Mutational analysis of a minibinder against a Nocardia DUF3806 protein

The target is a DUF3806 domain-containing protein from Nocardia.

Target sequence: MSDDQMGFDIDVEQTAWGKWVDPDRQAAQARKFMDYAGIDRIPSKVWEKDSAEVKRLNRIVEGLFPDIDTAVANLAMTDAFVCFAGECFVEFTGGRWVDAEWADLELSPWNFSPAVACDTFDEDEIVVWQVVKDMIESPARSDYDGMFSHFVRVLREYAEDHAEKRREDSEESDNRDRLKF

Starting binder sequence: MRRAIMEHYTLYLEVRRLVRRLERRGAGDAEAFRRAFEDIVDDPDLTAAEFRARLQRLLEALQRR

Folding the sequences together gives this model.
């Protein structure tokens, strides 16, 4: 009748996570949000604080996700934004997507924890849904400067950490080459 | 404790990152900041509001260095 005990060797690409994180899917979902928001491409540098583009994107994101319940009910655009946000972390921190199984995502619309393992000094795993959730809840803060502004501030800190790490690695390599003789 | 971290995730991350940076650079006050951070994170009696307020104060202290 049942022999399902033999299923322990799971092909990760066939799991819900593996299908969700497929690179072509991730690119398509990020493109979906960017097309909606009028973004041509993820820029080569993190957006400037207070730029006209950030102010424009604040209004778009605030209109899409006024609260967590609305975001969960609009899963198509929430998924697209989470993929866009994670691709920004990948781009600016040299990171890769992981399922952060350690995270407790009681309010997550997924059965897994989408995160980016960043090329930062501490090898940070950034749980993207939690960054987005914090962004959506940021209007309640006294220092609120816009939802997309909040996301950009978080992103910039890890992008700067990554850039610093790359400079230090480069300086160590150059010093080693000078001492080969 | 874990729930409070997830309710204030980006603040928690920012404070943690700054403390770890102080430790990496060998700052003389790094141990004091680490202890202050751990006192907040490991205190089971803090409400979510108290957790956030304590982390915010610690962040401000880190930024004023």
């Amino acid at each position: 009748m049942s022999d399902d005990q033999m299923g322990f060797d799971i092909d990760v690409e066939q799991t819900a996570w593996g299908k969700w994180v497929d690179p072509d899917r991730q690119a398509a979902q990020a493109r979906k949000f960017m097309d909606y928001a009028g973004i041509d491409r993820i820029p080569s540098k993190v957006w400037e604080k207070d730029s006209a583009e950030v102010k424009r994107l604040n209004r778009i994101v605030e209109g899409l996700f006024p609260d967590i319940d609305t975001a969960v009910a609009n899963l198509a655009m929430t998924d697209a934004f989470v993929c866009f946000a994670g691709e920004c972390f990948v781009e600016f921190t040299g990171g890769r997507w992981v399922d952060a199984e350690w995270a407790d995502l009681e309010l997550s619309p997924w059965n897994f924890s989408p995160a980016v393992a960043c090329d930062t000094f501490d090898e940070d795993e950034i749980v993207v849904w939690q960054v987005v959730k914090d962004m959506i809840e940021s209007p309640a803060r006294s220092d609120y400067d816009g939802m997309f502004s909040h996301f950009v501030r978080v992103l910039r800190e890890y992008a700067e950490d990554h850039a610093e790490k790359r400079r230090e690695d480069s300086e160590e390599s150059d010093n080693r080459d000078r001492l080969k003789f | 404790m874990r729930r409070a971290i997830m309710e204030h995730y980006t603040l928690y991350l920012e404070v943690r990152r700054l403390v770890r940076r102080l430790e990496r650079r060998g700052a003389g006050d790094a141990e004091a900041f680490r202890r202050a951070f751990e006192d907040i994170v490991d205190d089971p009696d803090l409400t979510a509001a108290e957790f956030r307020a304590r982390l915010q104060r610690l962040l401000e202290a880190l930024q004023r260095r």

All structures and effects on binding are computed predictions, and none has been tested by experiment.

The first trial makes R17->L in helix 1, and with it the binder is predicted to hold the target far more firmly. The arginine lies against target E157 and Y158 and forms a salt bridge with E157. Leucine gives up that bridge but packs against both residues and D161, while binder L13 gains contacts with target I126 and Y158. Closer packing appears to outweigh the lost charge pairs, including those of binder R24 and R25. The variant becomes the current lead.

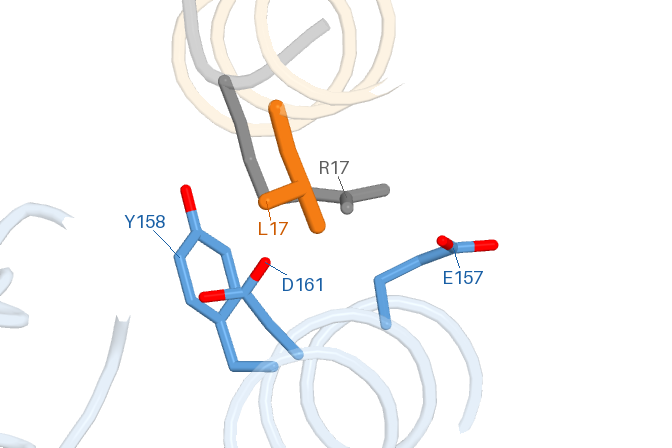
R17->L beside target E157, Y158 and D161, with the old side chain in gray, the new one in orange and target residues in blue. The close-ups each come from a single predicted structure, whose polar contacts are dashed; some don't hold up in repeat predictions, and the text doesn't count them.

As a result of Y9->H/L13->F in helix 1, predicted affinity decreases sharply. Binder Y9 hydrogen-bonds to the backbone of target V127 and rests on V127, Q130 and V131, whereas histidine keeps only Q130 and bonds to D134. The phenylalanine leaves target I126 for R153, V154 and E157, retaining Y158, and the binder shifts. Either mutation could be responsible, and neither is kept.

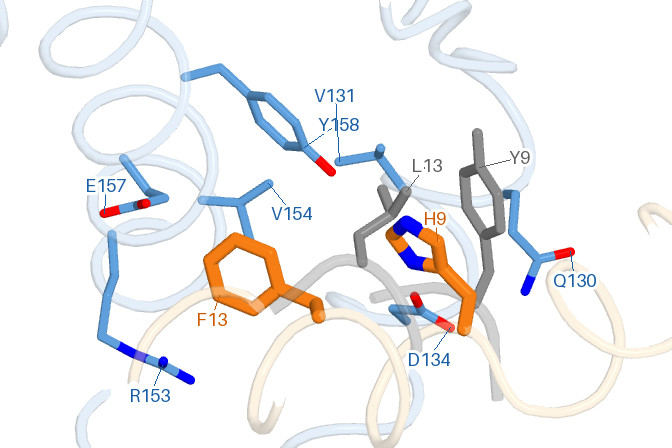
Y9->H/L13->F with target Q130, V131, D134, R153, V154, E157 and Y158.

In terms of modeled binding, the Y9->D variant is severely impaired. The tyrosine's packing and hydrogen bond disappear, the aspartate sits near the likewise negative target D134, and the binder moves. Lost ring contacts and charge repulsion probably both contribute, and the current lead retains Y9.

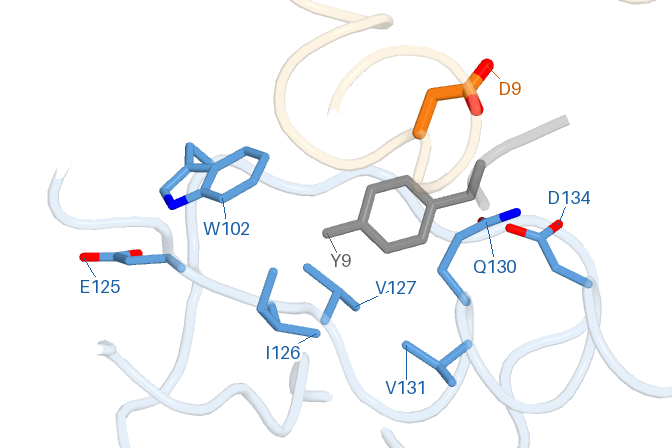
Y9->D with target W102, E125, I126, V127, Q130, V131 and D134.

With E14->R in helix 1, the binder is expected to grip the target more firmly. The glutamate pairs with target R153 but lies close to E157. Arginine reverses this arrangement, bridging to E157 and packing against both, while binder R24 and R25 regain their bridges to target D161 and E164. A positive charge seems to suit this mostly acidic target helix despite the nearby R153. The mutation joins the current lead.

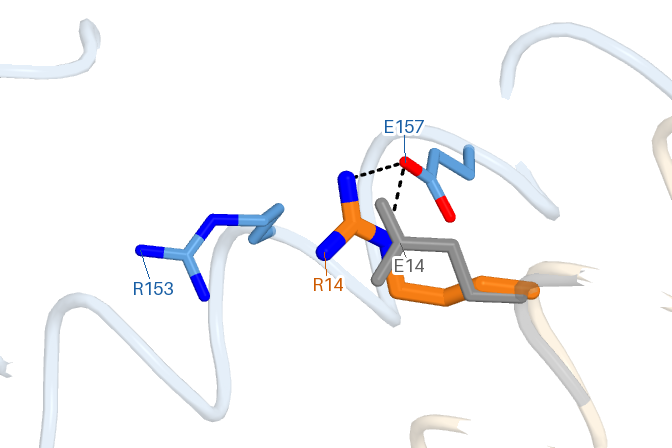
E14->R with target R153 and E157.

As a result of R16->Q in helix 1, computed affinity decreases. The arginine forms a salt bridge with target D124, a loop residue that neutral glutamine only grazes. Binder R20 picks up a bridge to D124, apparently without making up the difference, so R16 stays.

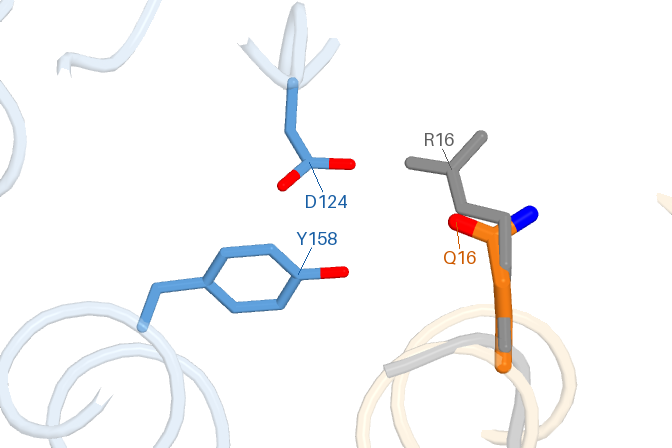
R16->Q with target D124 and Y158.

Predicted binding of the L13->W/R24->H variant is greatly impaired. In the current lead, binder L13 fits against target I126 and Y158, while R24, farther along helix 1, touches target F121 and pairs with D161 and E164. The variant cannot be placed reliably on the target, so its contacts are unknown. Crowding by tryptophan and loss of the arginine's charge are both plausible causes, and both mutations are dropped.

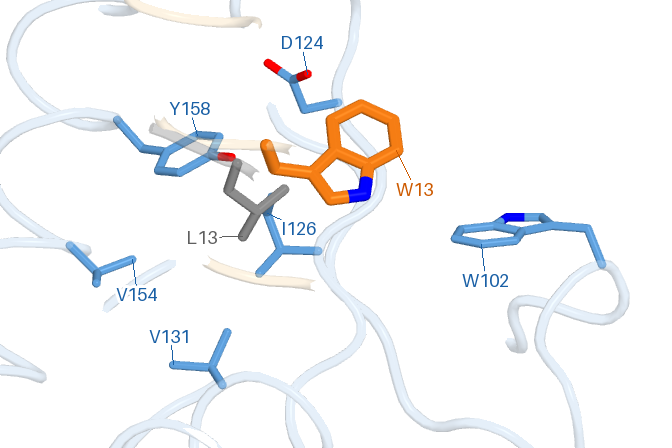
L13->W with target W102, D124, I126, V131, V154 and Y158.

With L17->R, which restores the starting residue, the binder is predicted to hold the target less firmly. Arginine still lies on target E157 and Y158 but lacks leucine's contact with D161. Its original bridge to E157 does not return, perhaps because binder R14 now fills that role. Leucine is thus favored in both backgrounds and remains.

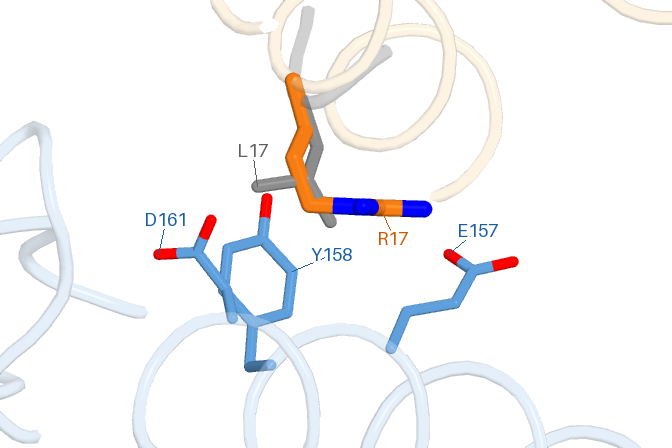
L17->R with target E157, Y158 and D161.

Following R20->I in helix 1, modeled affinity falls steeply. The arginine rests against target D122, and the variant has no dependable bound arrangement to compare with it. A branched, nonpolar side chain may be a poor partner for this acidic loop, although that contact alone does not explain so large a loss. The current lead keeps R20.

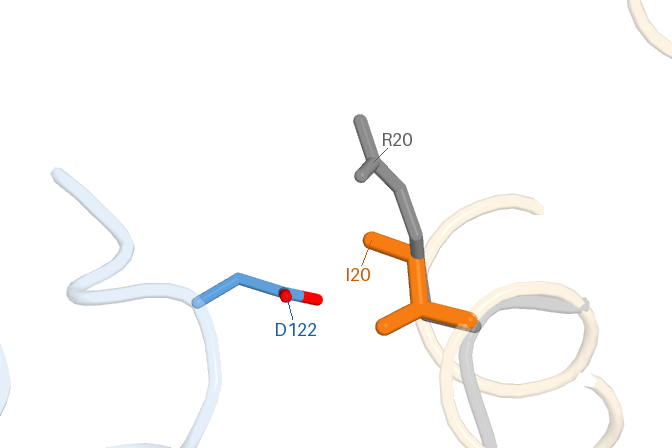
R20->I near target D122, with the variant superimposed on the earlier design's pose.

For the R24->F/R52->Q variant, predicted binding is strongly impaired. Phenylalanine packs against target F121, E164 and E168 but cannot reproduce the arginine's bridges to D161 and E164, and binder R25 also loses its bridge to E164. In helix 3, the glutamine gives up the contact of R52 with target R141. This trial alone cannot separate the two effects, and the pair is discarded.

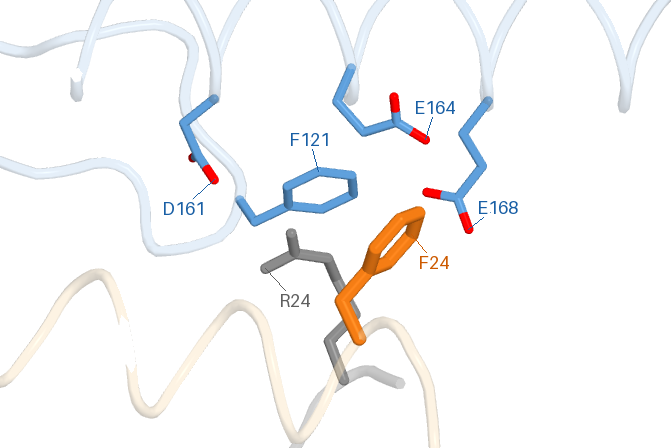
R24->F with target F121, D161, E164 and E168.

With R52->Q alone, the binder is expected to hold the target about as firmly as before. Glutamine removes both the packing against target R141 and the closeness of two positive charges, effects that may cancel. This points to R24->F as the main cause of the preceding loss, and suggests that position 24 needs charge as well as packing. The current lead is unchanged.

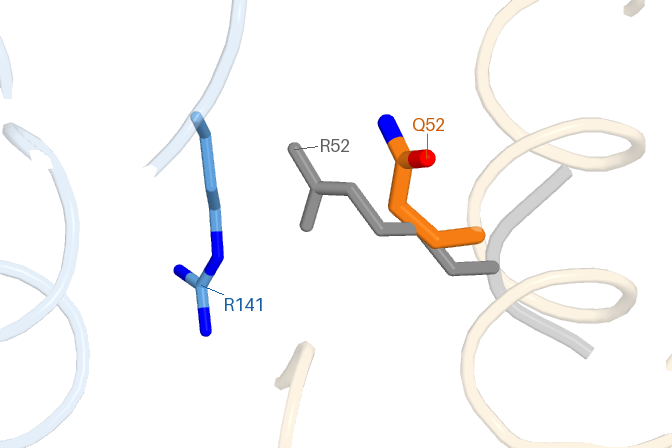
R52->Q with target R141.

As a result of M6->R/T10->V/R21->M, all in helix 1, predicted affinity increases. Position 6 exchanges packing on target Q130 for glancing contacts with W102, A103, D104 and Q130. Valine loses the threonine's hydrogen bonds to target D134 and H150 and settles on Q130 and V131. At position 21, methionine lies against target E160 and D161, where arginine only brushed the acidic surface. The binder also shifts, taking Y9 from target V127 to W102. The gain may reflect this new fit as a whole and cannot be assigned to one mutation. All three enter the current lead.

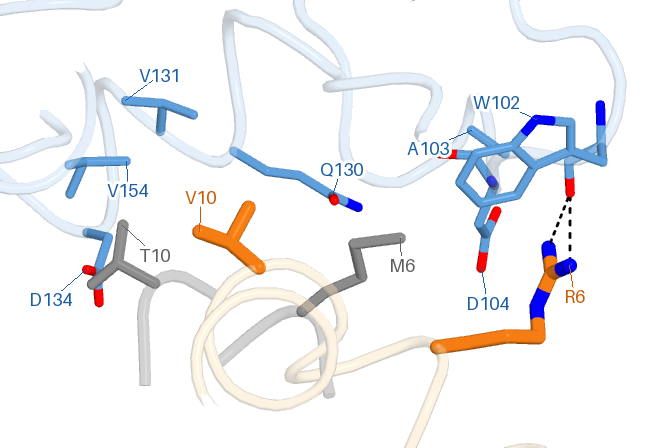
M6->R/T10->V with target W102, A103, D104, Q130, V131, D134 and V154.

In computed binding, the H8->N/Q63->E variant is improved. In helix 3, glutamate keeps the glutamine's packing on target R153 and adds salt bridges to R141 and R153, although D143 and E157 are close. In helix 1, H8 has no stable target contact, and asparagine only skims target Q130. The new bridges are the likelier explanation, but neither mutation is tested alone. Both are carried forward.

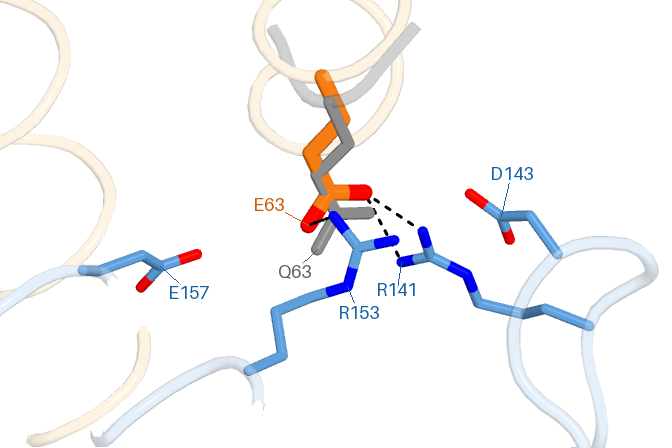
Q63->E with target R141, D143, R153 and E157.

With L11->V in helix 1, the modeled binder holds the target less firmly. Leucine makes only marginal contact with target D134, and valine has no lasting contact, which explains little. The effect may be indirect, since valine favors helices less and binder L13 and R20 lose packing on target D124 and D122. L11 is retained.

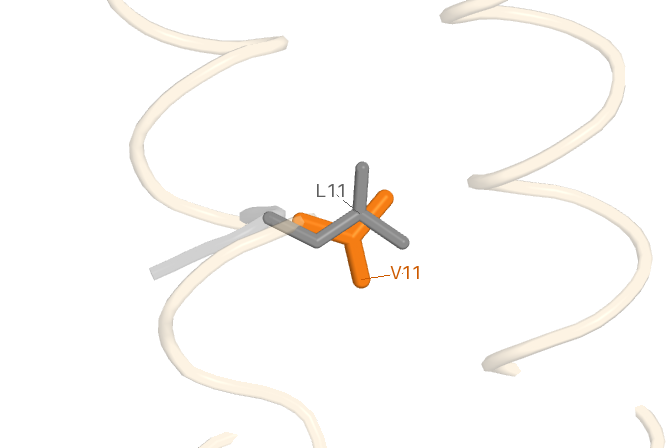
L11->V, with no target residue close enough to be drawn.

As a result of M1->L/R25->Y, expected affinity decreases. At the binder's N-terminus, leucine contacts target W102 as methionine does. Tyrosine, however, loses the salt bridge from position 25 to target E164 and finds no steady partner. That is the more probable cause, though it is not isolated, and neither mutation is adopted.

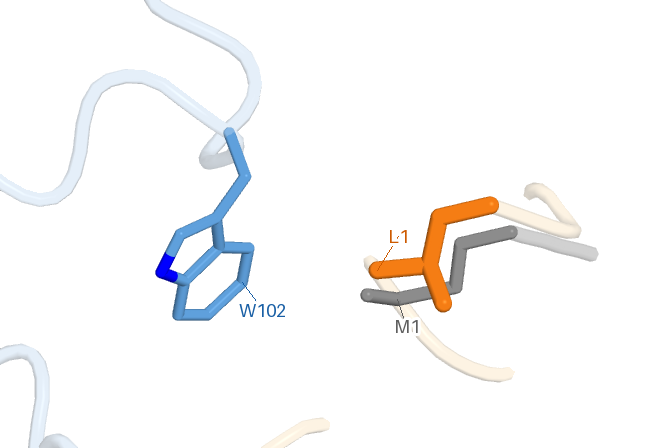
M1->L with target W102.

Binding of the M21->K/R25->H variant is predicted to be impaired. Lysine gives up the methionine's packing on target D161 and scarcely reaches E164, while histidine replaces the salt bridge to E164 with a hydrogen bond. The binder shifts, possibly because this end of helix 1 is more loosely anchored. The current lead stands.

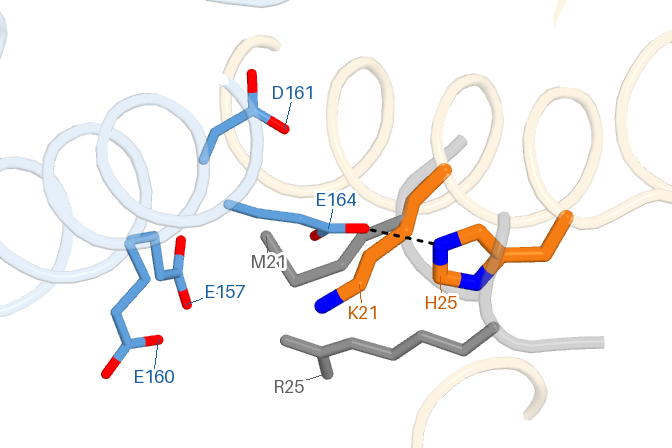
M21->K/R25->H with target E157, E160, D161 and E164.

The best design overall carries M6->R/H8->N/T10->V/E14->R/R17->L/R21->M/Q63->E. It is predicted to bind far better than the starting design, and its interface is modeled with confidence.

Final binder sequence: MRRAIRENYVLYLRVRLLVRMLERRGAGDAEAFRRAFEDIVDDPDLTAAEFRARLQRLLEALERR

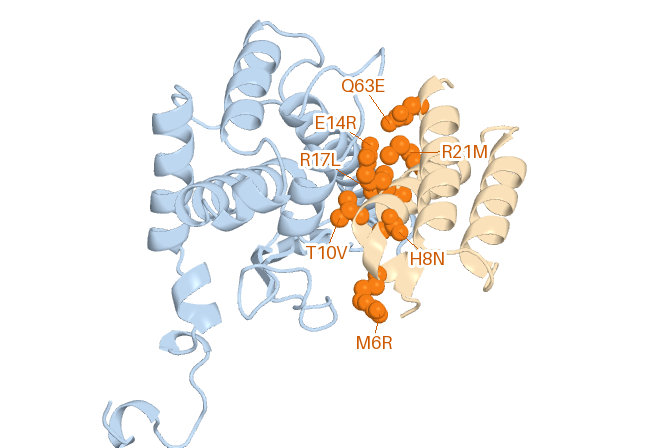
The final complex, with the target in pale blue, the binder in pale orange and side chains that differ from the start as orange spheres.

The predictions favor a binder whose first helix combines arginines with nonpolar packing. Binder R14 pairs with target E157, R16 and R20 with the loop bearing D122 and D124, and R24 and R25 with the patch at D161 and E164. Positive charge is not preferred everywhere: leucine outperforms arginine at position 17, against target E157, Y158 and D161. Binder Y9 supplies an aromatic ring near target W102 and Q130, and L13 adds aliphatic packing. Binder V10, M21 and an acidic residue at 63, facing target R141 and R153, are also favored, though only as parts of combined mutations.

The predictions argue against an acid at binder position 9, valine at 11, and replacing the arginines at 16, 20 or 24 with the neutral residues tried. Aromatic residues at 13 and loss of R25 also appear unfavorable, with less certainty because each is tested only alongside another mutation.